Side-chain replacements in a nanobody against a winged helix-turn-helix regulator

The target, a winged helix-turn-helix transcriptional regulator from Alicyclobacillus: MMAAKQTALSERQLDVLNCIKEHVQANGYPPTTREIGEILNMKSTSTVHQHLGRLRDKGYVDWIDGAPRTLRIVK

The starting nanobody: QVQLQESGGGLVQPGGSLRLSCAASGSGATILAMGWYRQAPGKQREQVATITRSGSTNYADSVKGRFTISRDNAKNTVYLQMNSLKPEDTAVYYCNAKWVELGEPLGDSWGQGTQVTVSS

Co-folded model of the target and the binder:
């Protein structure tokens, strides 16, 4: 049962994951970290980076360092 | 382009309730998030409540338990139910939408604002 994965993510981490999914569905490519922050009203890009790092560590997302718009949902 | 029209502001006594509405219009855009922000005279604009397309909500600590944001995606309208209003809730309330169109940068639209005054 996959319900435990959602209890392992913070509310804001789940918001970031859904933001990526919805942006790709609507626009055909992933958002930047700045765009995630703007959509979710996060005050700093370092906060967005922290959430993305934790999502990557947990296997939800990946990206290519230094390459724009390479963020993708893995699972 | 997304255009926003707020309504529902007014004068209310402490402890009272108001319901704000914000209707979004515009073809070709997908709204990813909407929200309410407020600005009292001499203060910076602050988030009150936001709601994403998937329905996730986020509230300022000062309004948790008193305000509820909801959204009708079919009508592209968000609502802010404000209960147990306090004088410190007095401000101009602005609706905001973050939106995308295929191949365009992130859109960011604001309403004109609606005054909420909480006073005896």

The site comprises helical target residues from Asp15 to Asn27 and from Glu35 to Leu40, together with the loop residues Tyr29 and Asn41. The nanobody meets it with all three complementarity-determining regions (CDRs) and with framework Tyr37. Nanobody numbering runs sequentially along the chain. All structures and outcomes here are computed, and none is measured. Each variant is compared with the parent, the best design up to that point.

The first variant, V100I, is expected to be a much weaker binder. In the parent, Val100 of CDR3 rests against the target's Ala26 and Asn27, but with isoleucine no reliable complex is predicted. The replacement adds only one carbon, which suggests that there is little spare room here.

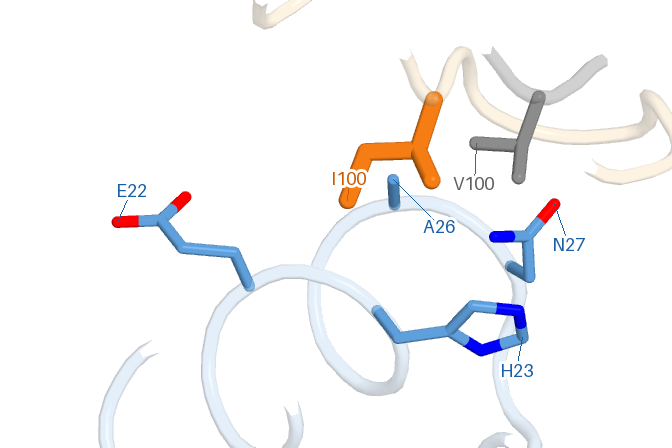
V100I beside target Glu22, His23, Ala26 and Asn27, with the old side chain gray, the new one orange and the target's residues blue. Only one of the repeated predictions is pictured each time, with dashes for its possible hydrogen bonds; a bond that most other predictions lack is treated as absent in the text.

With L102R, also in CDR3, predicted affinity increases. Leu102 lies against the target's Asn27, whereas Arg102 hydrogen-bonds to it through the nanobody backbone. Meanwhile Gly103 and Glu104 lose their backbone bonds to Asn27, and Val100 leaves the target's Ala26, so the contacts alone do not explain the gain. A polar side chain may simply suit this polar edge better than leucine. L102R is carried forward.

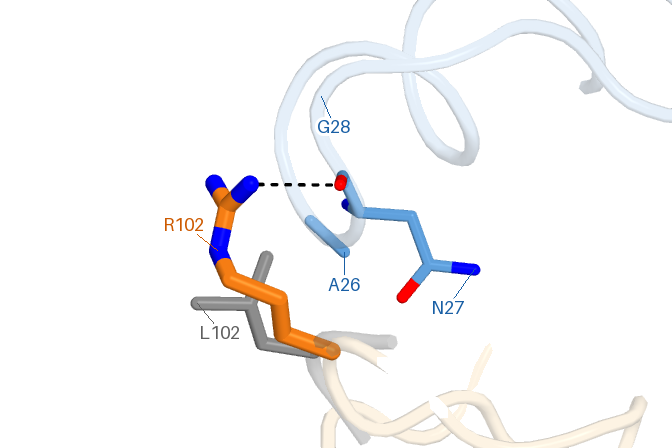
L102R with target Ala26, Asn27 and Gly28.

The CDR2 replacement S54Y is disfavored by the calculation. Ser54 touches the target's Asn18 and bonds through its backbone to Glu22. Tyrosine lies against both and also hydrogen-bonds to Glu22, while the nanobody's Arg53 gains a salt bridge to Glu22 and its Ser56 a bond to the target's Glu11. However, nanobody Thr30, Leu32 and Val100 lose contact with target His23, Ala26 or Asn27. The ring appears to shift the binder, trading packing elsewhere for polar contacts near CDR2.

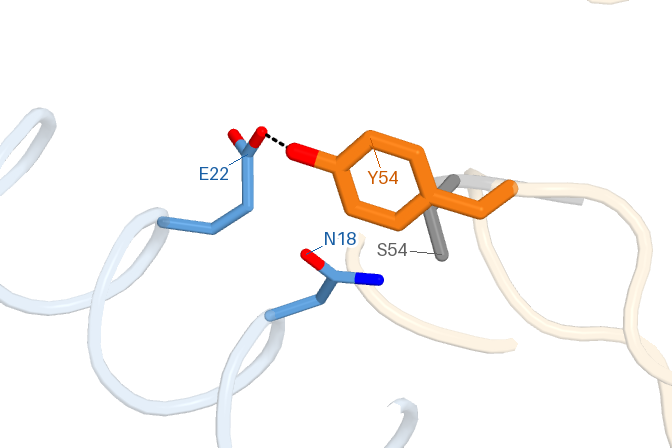
S54Y with target Asn18 and Glu22.

S56T brings a large predicted loss. Ser56 of CDR2 hydrogen-bonds to the target's Asp15, and the threonine variant has no dependable binding mode. Threonine retains the hydroxyl, so its extra methyl group may crowd the site or turn the hydroxyl away from the carboxylate.

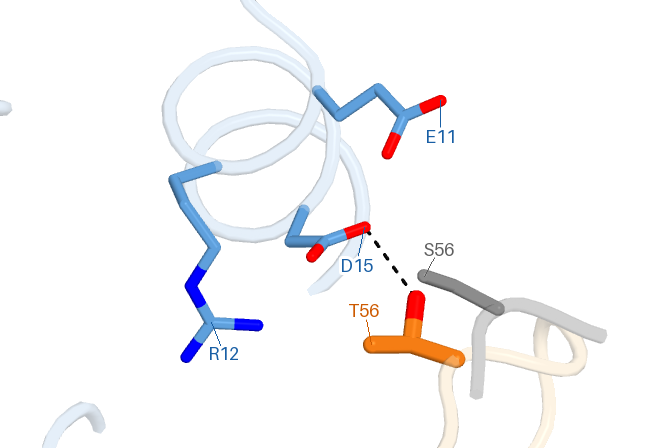
S56T with target Glu11, Arg12 and Asp15.

For K98F, predicted affinity falls sharply. Lys98 of CDR3 lies along the target's Glu38 and Ile39, and with phenylalanine the docking becomes uncertain. Lysine offers a flexible hydrocarbon stem to the isoleucine and a positive charge near the acid, a combination that a rigid, neutral ring probably cannot replace.

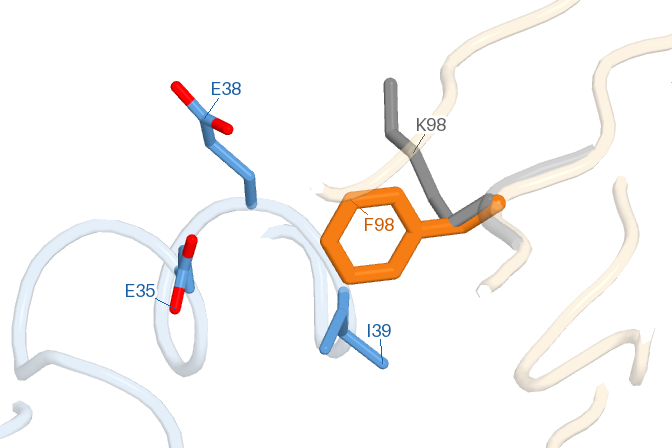
K98F laid onto the parent's pose, with target Glu35, Glu38 and Ile39.

L106Y is far inferior by the score. Leu106 of CDR3 fits against the target's Glu35, Glu38 and Ile39, while the tyrosine variant cannot be placed with confidence. A plausible reading is that the long aromatic side chain is too large for the space that leucine fills along this helix.

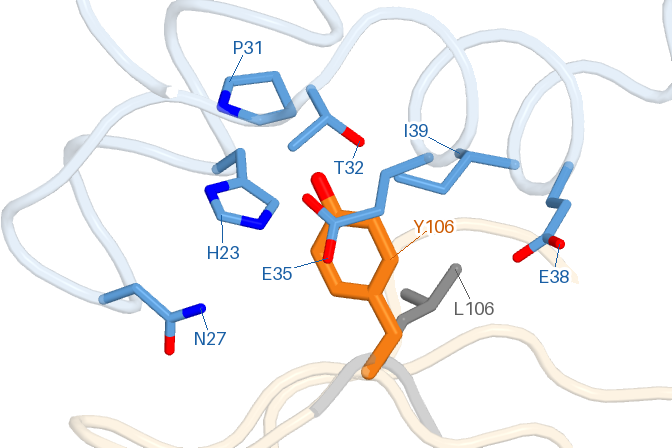
L106Y laid onto the parent's pose, with target His23, Asn27, Pro31, Thr32, Glu35, Glu38 and Ile39.

E101I leaves predicted affinity essentially unchanged. Glu101 of CDR3 only grazes the target's Asn27, and isoleucine does the same. Since an acid and a hydrocarbon perform alike, this side chain seems to contribute little to the interface. The parent keeps its glutamate.

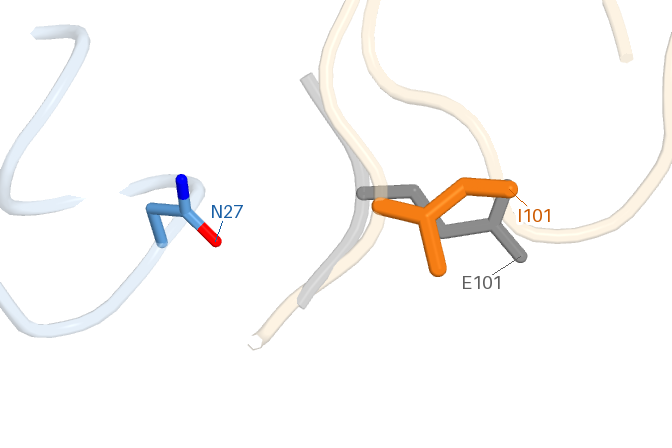
E101I with target Asn27.

In CDR1, L32S is strongly disfavored by the calculation. Leu32 nestles among the target's Glu22, His23 and Ile39, and with serine no trustworthy complex emerges. A small polar side chain would probably leave a gap here and uncover the hydrophobic surface of Ile39.

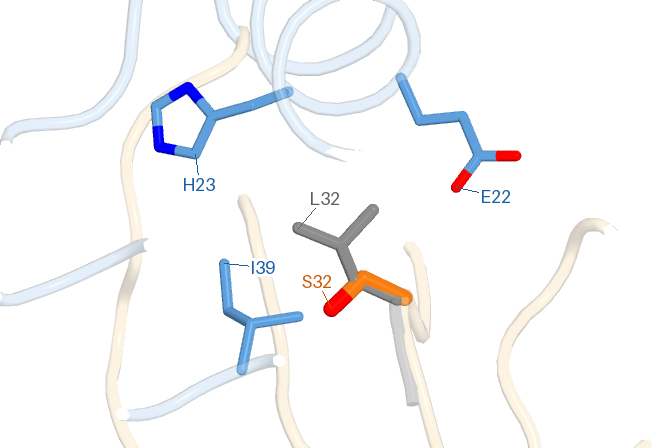
L32S laid onto the parent's pose, with target Glu22, His23 and Ile39.

At the same position, L32I is expected to bind much more weakly. Leucine's fit against target Glu22, His23 and Ile39 gives way to an uncertain placement. Isoleucine has the same volume and similar hydrophobicity but branches at the beta carbon, next to the backbone. The position therefore seems sensitive to shape as well as size.

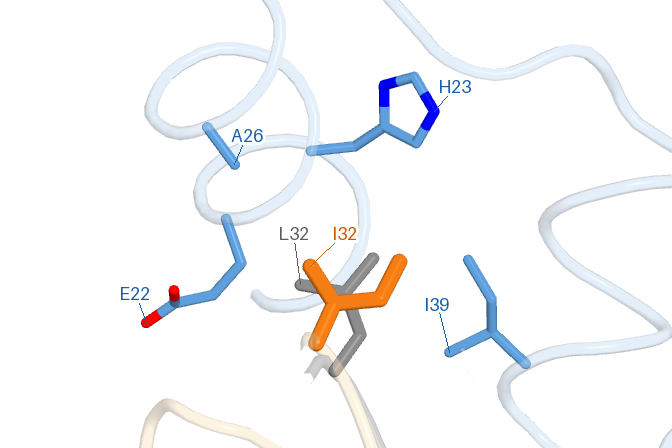
L32I with target Glu22, His23, Ala26 and Ile39.

The same exchange in CDR3, L106I, gives a large predicted loss. Where leucine contacts the target's Glu35, Glu38 and Ile39, isoleucine yields no convincing complex. Taken with the tyrosine variant, this suggests that position 106 needs leucine's particular outline, and that hydrophobic character alone is insufficient.

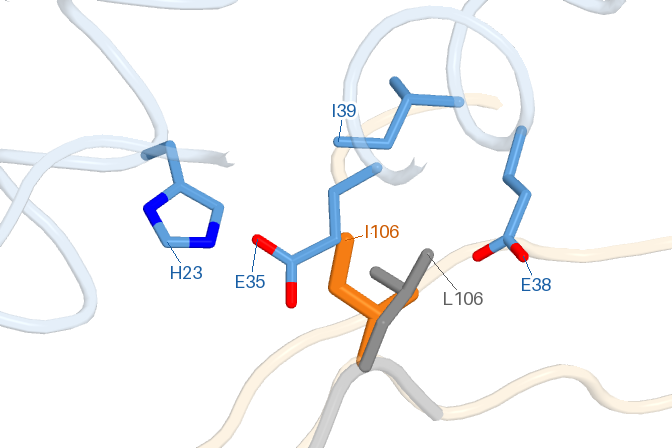
L106I with target His23, Glu35, Glu38 and Ile39.

E104G is favored by the calculation. In the parent, Glu104 of CDR3 makes only glancing contact with the target's Tyr29. Glycine instead forms backbone hydrogen bonds to both Asn27 and Tyr29. Nearby, Val100 regains the target's Ala26, and Arg102 settles against Asn27 and bonds to the backbone of the target's Gln25. Glycine can adopt backbone angles that other residues resist, which probably lets the loop sit closer. The parent becomes L102R+E104G.

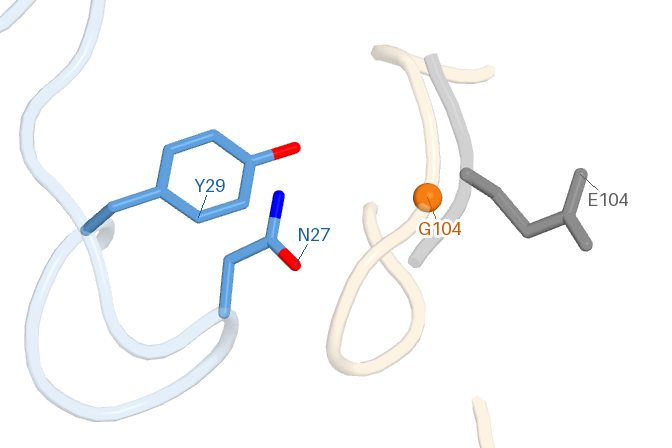
E104G with target Asn27 and Tyr29.

On this parent, L32F causes a steep decrease in predicted affinity. Leucine's contacts with target Glu22, His23 and Ile39 are replaced by no well-defined binding mode. Phenylalanine is hydrophobic but larger and flat, and may not fit between these residues. Smaller, differently branched and larger side chains have now all fared poorly at this CDR1 position.

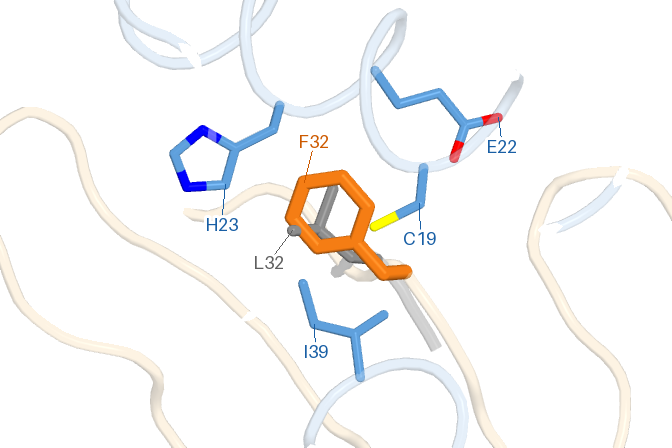
L32F with target Cys19, Glu22, His23 and Ile39.

The charge reversal R53E is expected to give a far weaker binder. Arg53 of CDR2 lies against the target's Glu22, and with glutamate the predicted complex is unreliable. The parent shows no salt bridge here, but the replacement would put one acid beside another, so repulsion is a likely cause.

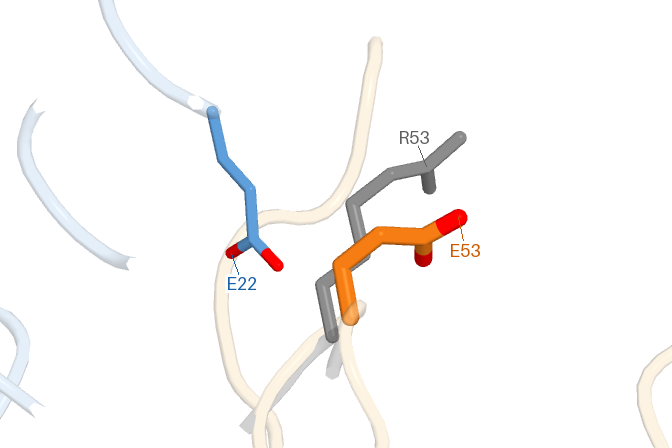
R53E with target Glu22.

L32I, now made on the parent that includes Gly104, is again far inferior by the score. This time the modelled complex can be examined. Isoleucine keeps the contact with the target's Ile39 but loses those that leucine makes with Glu22 and His23, and the nanobody's Ser54 comes away from the target's Asn18. Leucine's branch, one carbon farther from the backbone, apparently allows it to span both helices.

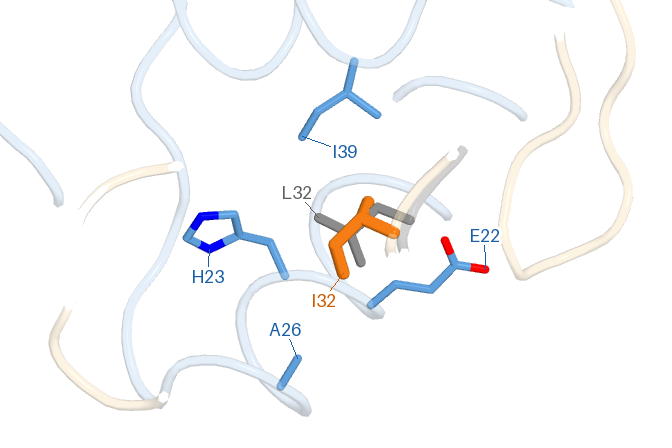
L32I in the L102R+E104G background, with target Glu22, His23, Ala26 and Ile39.

With R102N, predicted affinity decreases. Arg102 of CDR3 reaches the backbone of the target's Gln25 and lies against Asn27, whereas asparagine merely brushes Ala26 and Asn27. Polarity alone is thus not enough. Arginine's advantage over both leucine and asparagine may come from having a hydrogen-bond donor at the end of a long chain.

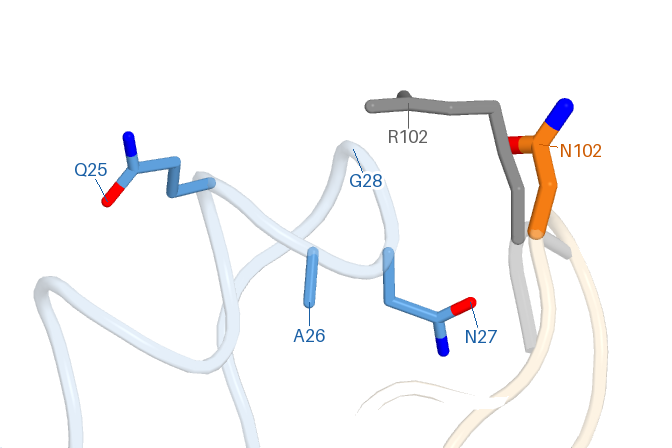
R102N with target Gln25, Ala26, Asn27 and Gly28.

T52L is expected to be a stronger binder. Thr52 of CDR2 scarcely reaches the target's Leu40, while leucine makes full contact with both Leu40 and Asp15. The longer nonpolar side chain probably fills an unused space and covers hydrophobic surface on the target. It is retained, making the parent T52L+L102R+E104G.

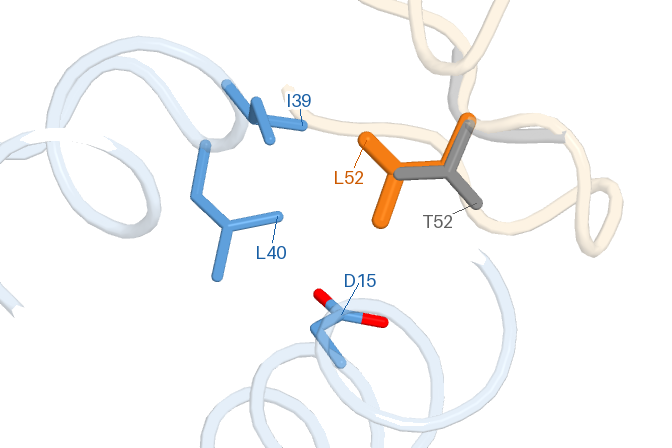
T52L with target Asp15, Ile39 and Leu40.

For S56I, the calculation gives a large loss. Serine's hydrogen bond to the target's Asp15 disappears, and isoleucine makes only marginal contact with Asp15 and Asn18. Farther away, the nanobody's Ala33 leaves the target's Ile39, and its Gly103 loses a bond to the backbone of Asn27. Both threonine and isoleucine are beta-branched, so this CDR2 position appears to need a small, unbranched hydrogen-bond donor.

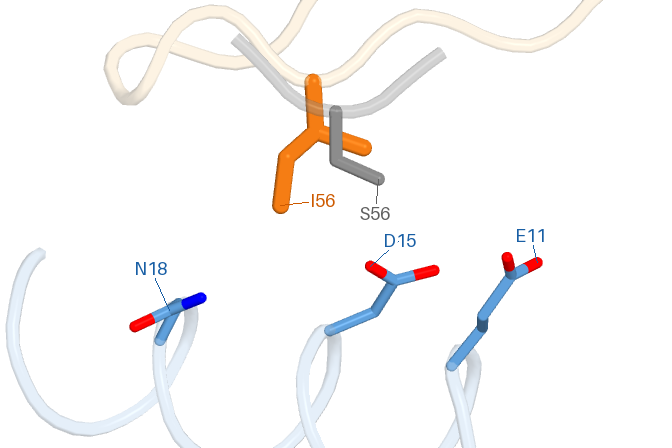
S56I with target Glu11, Asp15 and Asn18.

L52R lowers predicted affinity greatly. Arginine keeps leucine's contacts with the target's Asp15 and Leu40 and adds salt bridges to Asp15 and Glu22, while the nanobody's Ala33 loses contact with the target's Ile39. The new ion pairs may not repay the cost of burying a bulky charged group and disturbing the packing beside it. Added salt bridges do not by themselves make a better design.

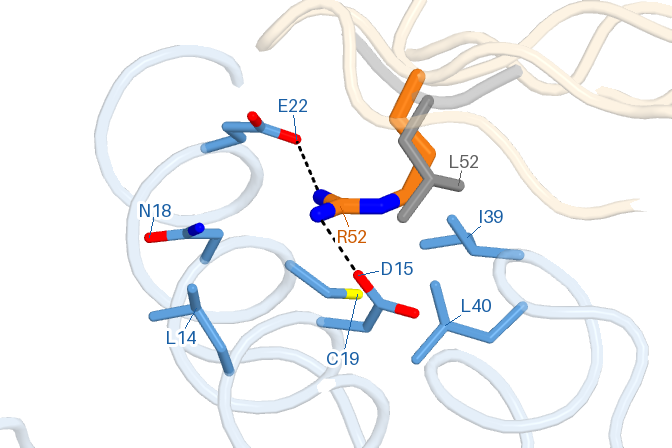
L52R with target Leu14, Asp15, Asn18, Cys19, Glu22, Ile39 and Leu40.

G103E produces a predicted gain. Gly103 of CDR3 uses its backbone to bond to both the backbone and the side chain of the target's Asn27. Glutamate keeps the backbone-to-backbone bond, gives up the other, and lays its side chain against the target's Tyr29. The nanobody's Glu101 gains a backbone bond to Asn27, while Gly104 loses its bond to Tyr29. The benefit may come from the packing on the aromatic ring and from a less flexible loop. The replacement is kept.

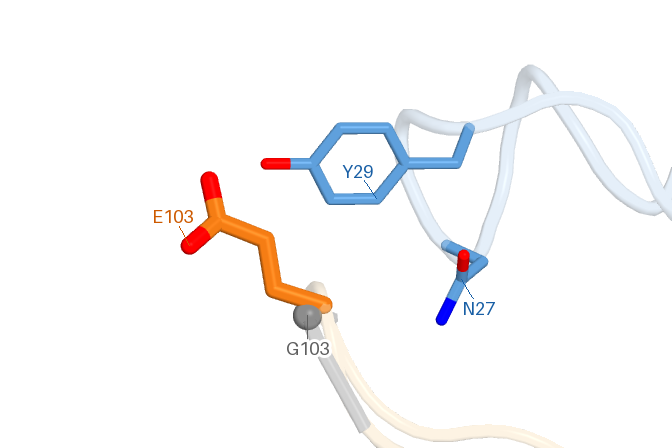
G103E with target Asn27 and Tyr29.

The best design overall is T52L+L102R+G103E+E104G, which is predicted to be a much stronger binder than the starting nanobody and has a confidently modelled interface.

Its sequence: QVQLQESGGGLVQPGGSLRLSCAASGSGATILAMGWYRQAPGKQREQVATILRSGSTNYADSVKGRFTISRDNAKNTVYLQMNSLKPEDTAVYYCNAKWVEREGPLGDSWGQGTQVTVSS

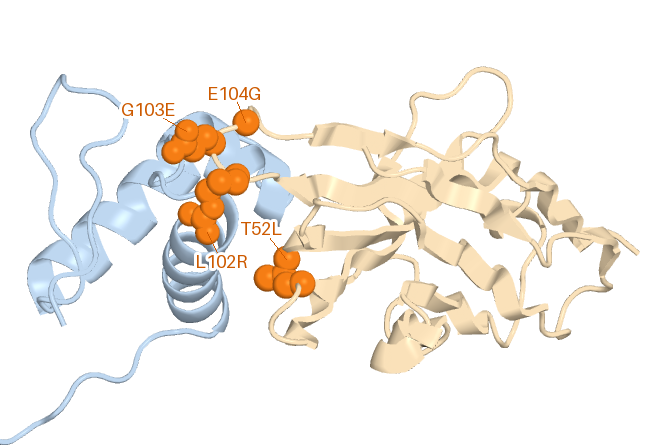
The final complex, with the target pale blue, the nanobody pale orange and the side chains that differ from the start as orange spheres.

The predictions favor a binder that fits closely around the target's Ile39 and the helix bearing Glu22, His23 and Ala26. The nanobody's Leu32, Ala33, Lys98 and Leu106 all meet Ile39, and its Thr30 and Val100 cover Ala26. Leucine is preferred at 32 and 106, valine at 100 and the flexible, positive lysine at 98. Isoleucine is a poor substitute at 32, 100 and 106, as are aromatic rings at 32, 98 and 106 and a small polar residue at 32.

In CDR2, the calculation favors leucine at 52 against the target's Leu40, serine at 56 to bond with Asp15, and arginine at 53 beside Glu22. It disfavors an acid at 53, tyrosine at 54 and beta branching at 56. Although this surface is acidic, arginine at 52 is also best avoided. Framework Tyr37 and Gln47 meet the target's Asn41 in the final model, though neither is varied.

Around the target's Asn27, the predictions favor a CDR3 loop that offers backbone hydrogen bonds, with glycine at 104, a long arginine at 102 reaching the Gln25 backbone, and glutamate at 103 against Tyr29. The side chain at 101 seems to matter little. Across the site, the predicted gains come from positions with light or mainly backbone contact, while side chains that already fit closely are best left as they are.